# Side-chain changes in a minibinder for a Roadblock/LAMTOR2 domain protein

The target is a Roadblock/LAMTOR2 domain-containing protein from unclassified candidate division Zixibacteria.

Target sequence: MSRIKAVKNQDKFQMAVKYLSEYAGVKGAVIADSEGLVIAQIGTEGFDAETFCALALELSSSLDAILPRLFQPGVEYLAIKTRQDWLTVARSAPFLLIVSAERTADELLTVRIGRALEMISSHLKNKYPQVITAGSNGIKAKNMEAIHV

Starting binder sequence: MSPDEREAERLLEELVEFLERLLESLSTGRRQVRRLLRRARRGFRRDPEAAARDLNVAAILFDFSEPERREFHRRFARFAELAARISERRARRR

Predicted complex (target, then binder):
Amino acid sequence: MSRIKAVKNQDKFQMAVKYLSEYAGVKGAVIADSEGLVIAQIGTEGFDAETFCALALELSSSLDAILPRLFQPGVEYLAIKTRQDWLTVARSAPFLLIVSAERTADELLTVRIGRALEMISSHLKNKYPQVITAGSNGIKAKNMEAIHV
Amino acid sequence: MSPDEREAERLLEELVEFLERLLESLSTGRRQVRRLLRRARRGFRRDPEAAARDLNVAAILFDFSEPERREFHRRFARFAELAARISERRARRR
């Protein structure tokens, strides 16, 4: 009998970027790890996921160097709007979500990004429940025995 | 090398070997996992906590059976604890 394969986990990341790519005005969406490895992506012809990942990491690093006394923890959500473009970089540890869109995209794109972040976060919580201590009320994991040594 | 570093390196190899044995069960994402495991090995001595993050991401890409999840988590919890202790000790020496 086959074990459940990681293909289903990869499908969830691909579903999140596909969900975003279907919104009018979105040129591309990328999920990457904190080092820039692309986990999933969808984009129009010419969309360069690696370049957007490199940019997102450079921006995050620069902000972490600039803002240490003003904000703790680090930047979790960044939106940059220019005359033609709308770039969003959002953190869902251990992943980054990067969305490139036309500046004219409807502002409800922000809501759609929030839903994509929830899809990513919910998936992680369901796969790796945190260790449950005796005093940890309200936290319930289906695999609590797997957490106990 | 300290005892913590020696134990952490042994656990890293055990975790990498465990995940490598499961690679054939993946239909997609094998290249990403291989890159993460290679990165964890290469970077462990410089940054043990980064290696722990690499292993965590690799594990997320699998859909473990219950026994596989227990086996991975037991070693990974200890490895992550050691990685944090090594990093703290190095920071104090500065």

Every structure and binding outcome here is computed, and none has been measured.

Trial 1. I60→H is predicted to diminish binding. In the starting design, I60 of the binder's third helix rests against target F13, P94, F95 and L124, while its backbone hydrogen-bonds to target N9. With histidine, the complex cannot be modelled reliably. A polar ring is probably a poor match for this hydrophobic patch.

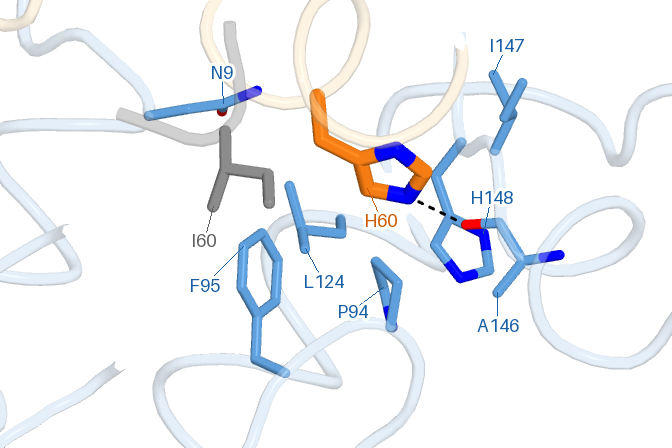
I60→H near target N9, P94, F95 and L124, with the old side chain in gray, the new one in orange and target residues in blue. The close-ups each come from a single predicted structure, whose polar contacts are dashed; the discussion ignores those that don't recur across predictions.

Trial 2. Q32→R + F62→Q scores far below the starting design. Q32, in the second helix, lies against target L37, and loop residue F62 makes a backbone hydrogen bond to target N9. The variant has no dependable binding mode. Either the added charge near a leucine or the loss of an aromatic ring could be responsible.

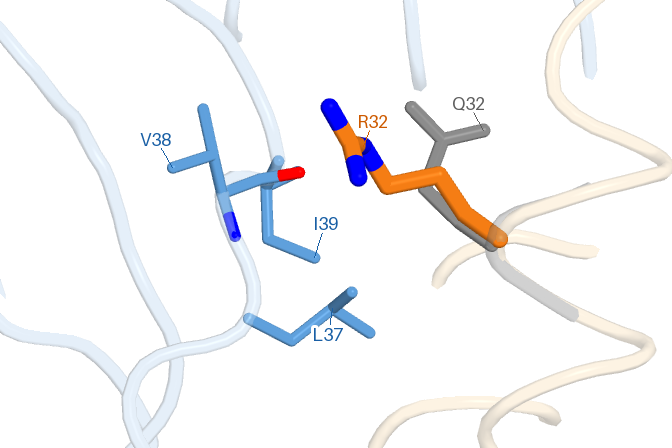
Q32→R near target L37, V38 and I39, overlaid on the earlier design's pose.

Trial 3. With Q32→A + R70→N, computed binding goes down. The binder's position on the target becomes uncertain. R70, in the fourth helix, has no lasting target contact, so suspicion falls on alanine being too short to replace Q32 against target L37, although the two changes are not separated.

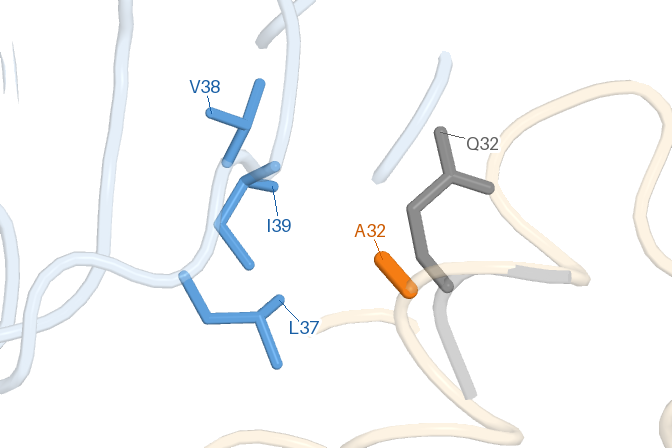
Q32→A beside target L37, V38 and I39.

Trial 4. L36→A + R69→L is computed to be unfavorable. L36 of the second helix also covers target L37, whereas R69 of the fourth puts a positive charge near target K127. No reliable complex emerges. Removing that repulsion ought to help, so the lost leucine packing is the likelier cost.

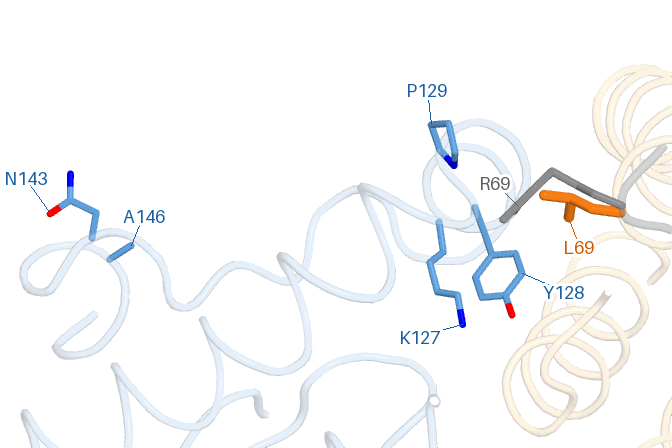
R69→L near target K127, Y128 and P129.

Trial 5. R53→E + F64→L scores below the starting design, which remains the current lead. R53, in the third helix, has no persistent partner, while loop residue F64 leans on target Y128. The variant's placement is unresolved, leaving both the charge reversal and the lost aromatic contact as possible causes.

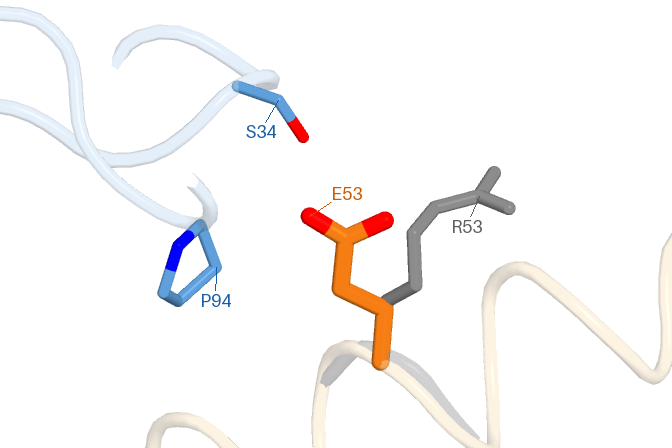
R53→E near target S34 and P94, superimposed on the earlier design's pose.

Trial 6. N56→Q + R69→L is predicted to boost binding, and the variant becomes the current lead. In the third helix, N56 only grazes target P94, but the longer glutamine settles against it. L69 replaces the like-charge encounter with target K127 by packing against Y128. The binder shifts: its F62 backbone hydrogen-bonds to target Y128, and its F72 and H73 reach target V131 and Q130, respectively. Neither change can take sole credit, but the result strengthens the suspicion that L36→A was the liability in trial 4.

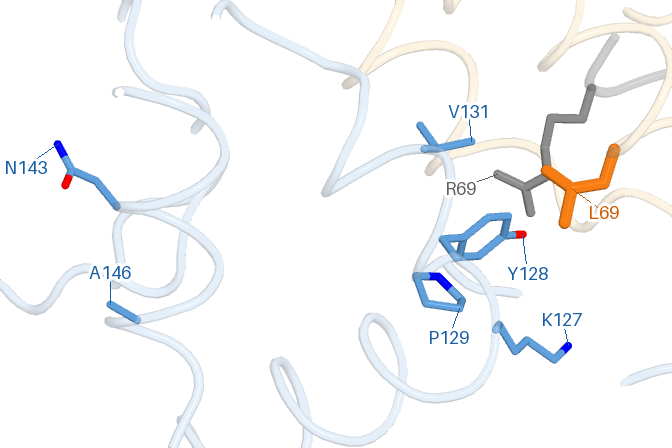
R69→L among target K127, Y128, P129 and V131.

Trial 7. Computed binding goes down sharply with R53→P + L61→K. In the current lead, R53 just brushes target G135, and L61, also in the third helix, nestles against target F13 and I39. The variant finds no convincing pose. Proline may disrupt the helix, and lysine would put a charge on a nonpolar surface.

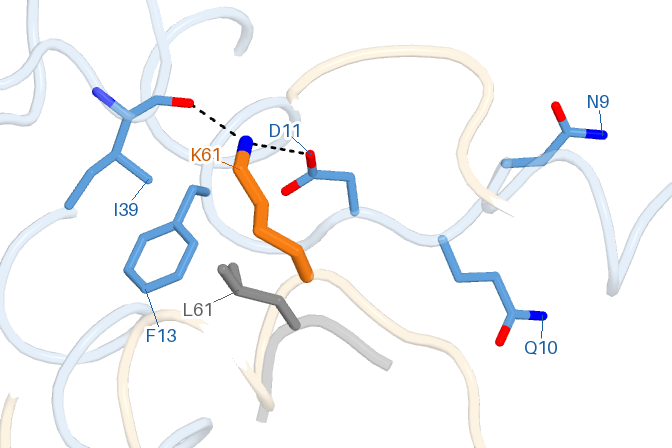
L61→K near target D11, F13 and I39.

Trial 8. A50→V + D63→L scores below the current lead. A50, in the third helix, makes only glancing contact with target E35, but loop residue D63 forms a salt bridge with target K127. Leucine cannot make that ion pair, a plausible reason why no trustworthy complex is predicted, though the bulkier valine may contribute.

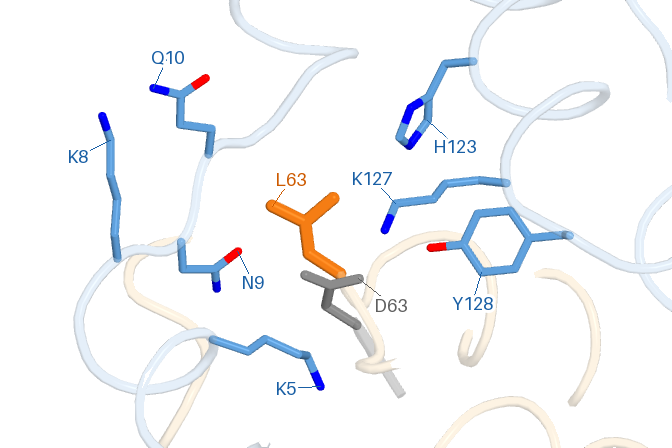
D63→L near target N9, K127 and Y128.

Trial 9. G29→R is computed to be favorable and is carried forward. This loop glycine hardly reaches target Q10. Arginine forms a salt bridge with target D11, hydrogen-bonds to the backbone of I39 and packs against that residue. Its long stem and charged tip seem well suited to a site where a hydrophobic residue sits near an acid. The gain comes even though binder I60 and F62 lose their backbone bonds to target N9, and L61 leaves target F13.

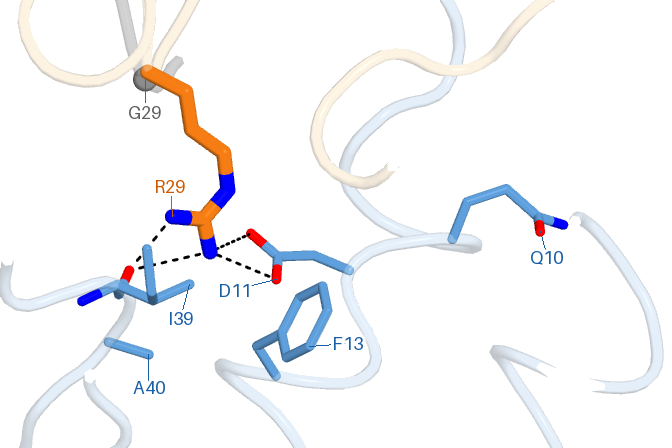
G29→R beside target Q10, D11, F13 and I39.

Trial 10. R35→Q + E49→L leaves computed binding essentially unchanged, and the current lead stays. In the second helix, Q35 retains only a trace of arginine's packing on target L37. In the third, E49 packs and forms a salt bridge with target K142, whereas L49 has no regular partner. These contacts appear dispensable, unless the changes offset each other.

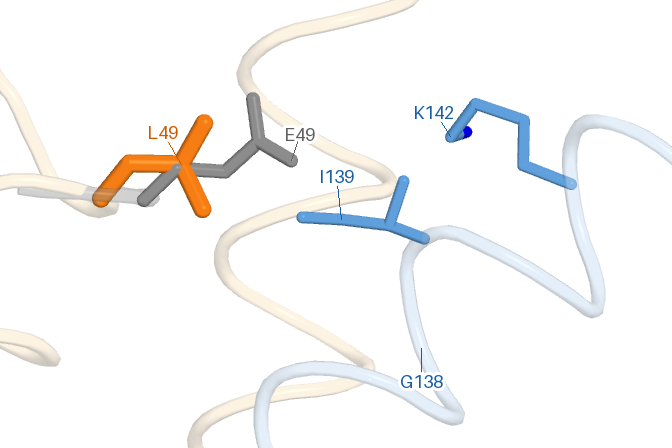
E49→L near target G138, I139 and K142.

Trial 11. E49→W + Q56→L is predicted to diminish binding. W49 trades the salt bridge with target K142 for packing on G135 and I139. L56 touches target P94 and V131 but cannot make glutamine's hydrogen bond to the V131 backbone. Binder F76 also loses target A134. The added hydrophobic contact apparently fails to repay these losses.

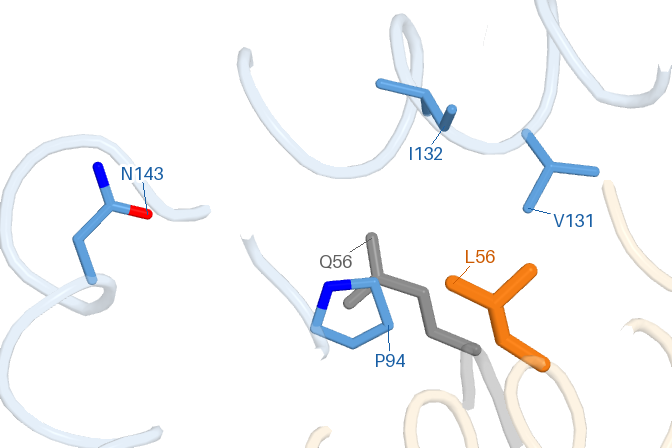
Q56→L near target P94, V131 and I132.

Trial 12. S25→Y + R39→N scores far below the current lead. S25, in the first helix, has no stable target contact at this stage. R39, in the second, forms a salt bridge with target D33 and lies along E35. The variant cannot be placed with confidence. Short, neutral asparagine probably fails to serve this acidic loop, although the bulky tyrosine may also interfere.

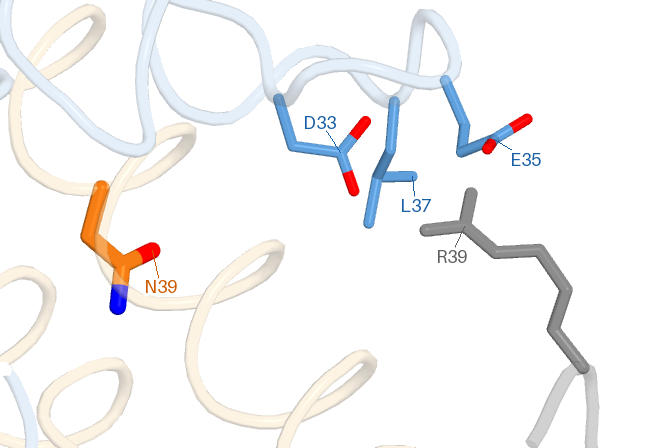
R39→N near target D33, E35 and L37, overlaid on the earlier design's pose.

Trial 13. For S27→D + F76→Y, computed binding goes down steeply. Loop residue S27 skims target V7, a contact that aspartate does not keep. In the fourth helix, Y76 preserves phenylalanine's packing on target A134 and adds V131. Binder R29, however, no longer packs against target I39. The nearby aspartate may disturb that loop, but these modest contact differences do not explain so large a drop.

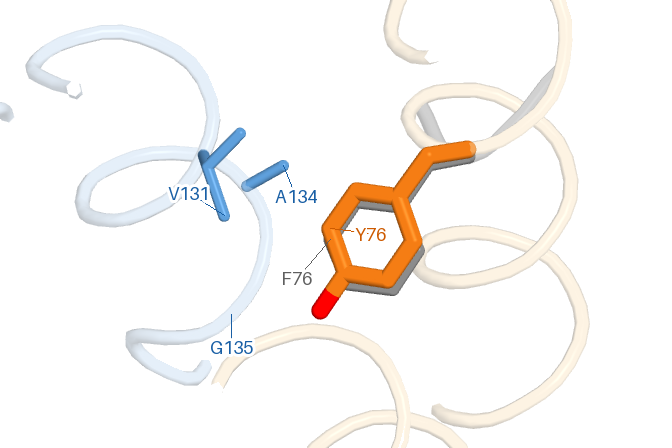
F76→Y beside target V131, A134 and G135.

Trial 14. R35→Q + A84→G scores above the current lead and replaces it. Q35 again loosens the contact with target L37, and position 84, in the fourth helix, only grazes target G138 with either residue. Binder Q56 loses its packing and hydrogen bond with target V131. The contacts do not account for the gain, and neither change is tested alone.

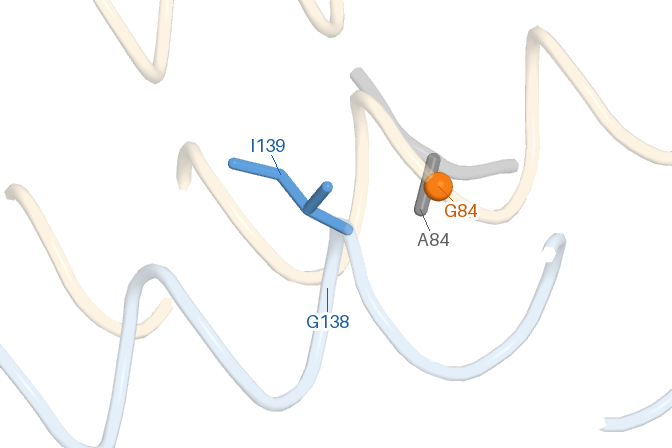
A84→G near target G138 and I139.

Trial 15. L61→P + F76→W is computed to be strongly unfavorable. Beforehand, L61 lies against target I39, and F76 against target A134 and G135; afterward, no credible pose is found. Proline may distort the third helix while giving up leucine's packing, and tryptophan may be too large for its site.

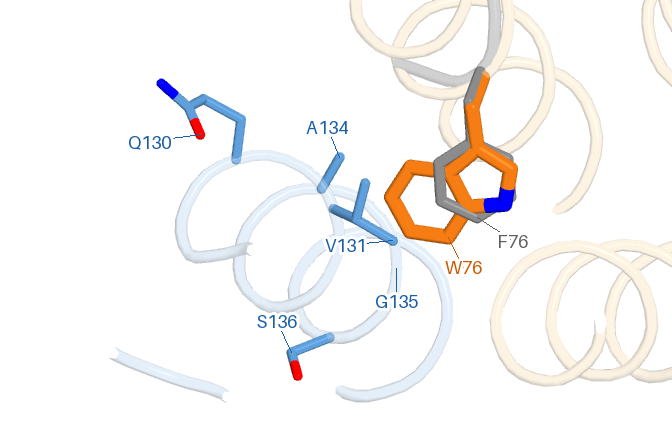
F76→W near target V131, A134 and G135, superimposed on the earlier design's pose.

Trial 16. I60→V + P67→E is predicted to boost binding, and both changes are kept. I60 contacts target F13, P94, F95, L124 and I132. The smaller valine keeps F95 and L124, and gains packing and a backbone hydrogen bond with Y128. Binder Q56 recovers its bond to the target V131 backbone, while F64 leaves target Y128. Valine, still nonpolar unlike histidine, may let the helix seat differently. Position 67, in the fourth helix, has no steady target contact with either residue, but an indirect effect remains possible.

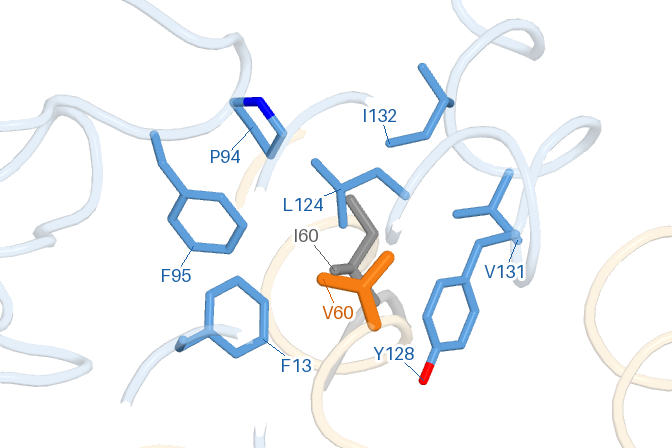
I60→V among target F13, P94, F95, L124 and Y128.

The best design overall carries G29→R + R35→Q + N56→Q + I60→V + P67→E + R69→L + A84→G. It scores far above the starting design, and its interface is predicted with confidence.

Final binder sequence: MSPDEREAERLLEELVEFLERLLESLSTRRRQVRQLLRRARRGFRRDPEAAARDLQVAAVLFDFSEEELREFHRRFARFAELAGRISERRARRR

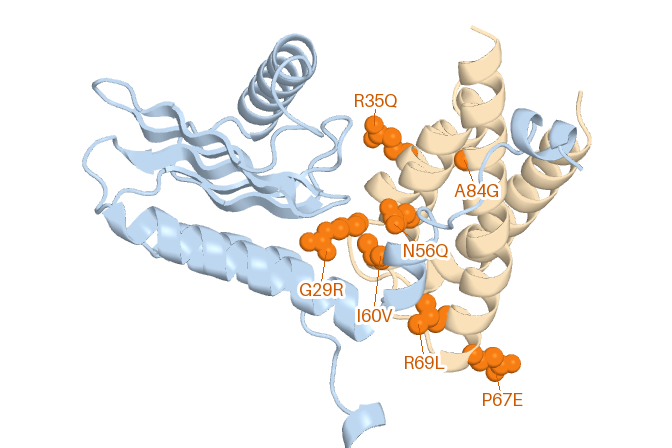
The whole final complex, with the target in pale blue, the binder in pale orange and side chains that differ from the start as orange spheres.

For this target, the predictions favor a nonpolar center on the binder's third helix. V57 packs against target D33, P94 and F95, V60 against F95, L124 and Y128, and L61 against F13 and I39. Beside them, glutamine at 56 has the reach to pack on target P94 and hydrogen-bond to the backbone of V131 and I132. On the flanks, binder Q32 and L36 cover target L37, while F72, H73 and F76 lie along target Q130, V131 and A134.

Around this center, the predictions favor complementary charges: binder R29 with target D11, R39 with D33, and D63 with K127. The evidence is cleanest for arginine at 29, the only gain from a single change. Binder D54 still sits near the like charge of target D33, and no trial tests it.

The predictions argue against histidine at 60. Less certainly, because these changes come in pairs, they disfavor lysine or proline at 61, proline within the third helix, alanine at 32 or 36, a positive charge at 32 or 69, larger rings at 76, and removal of the salt bridges at 39 and 63.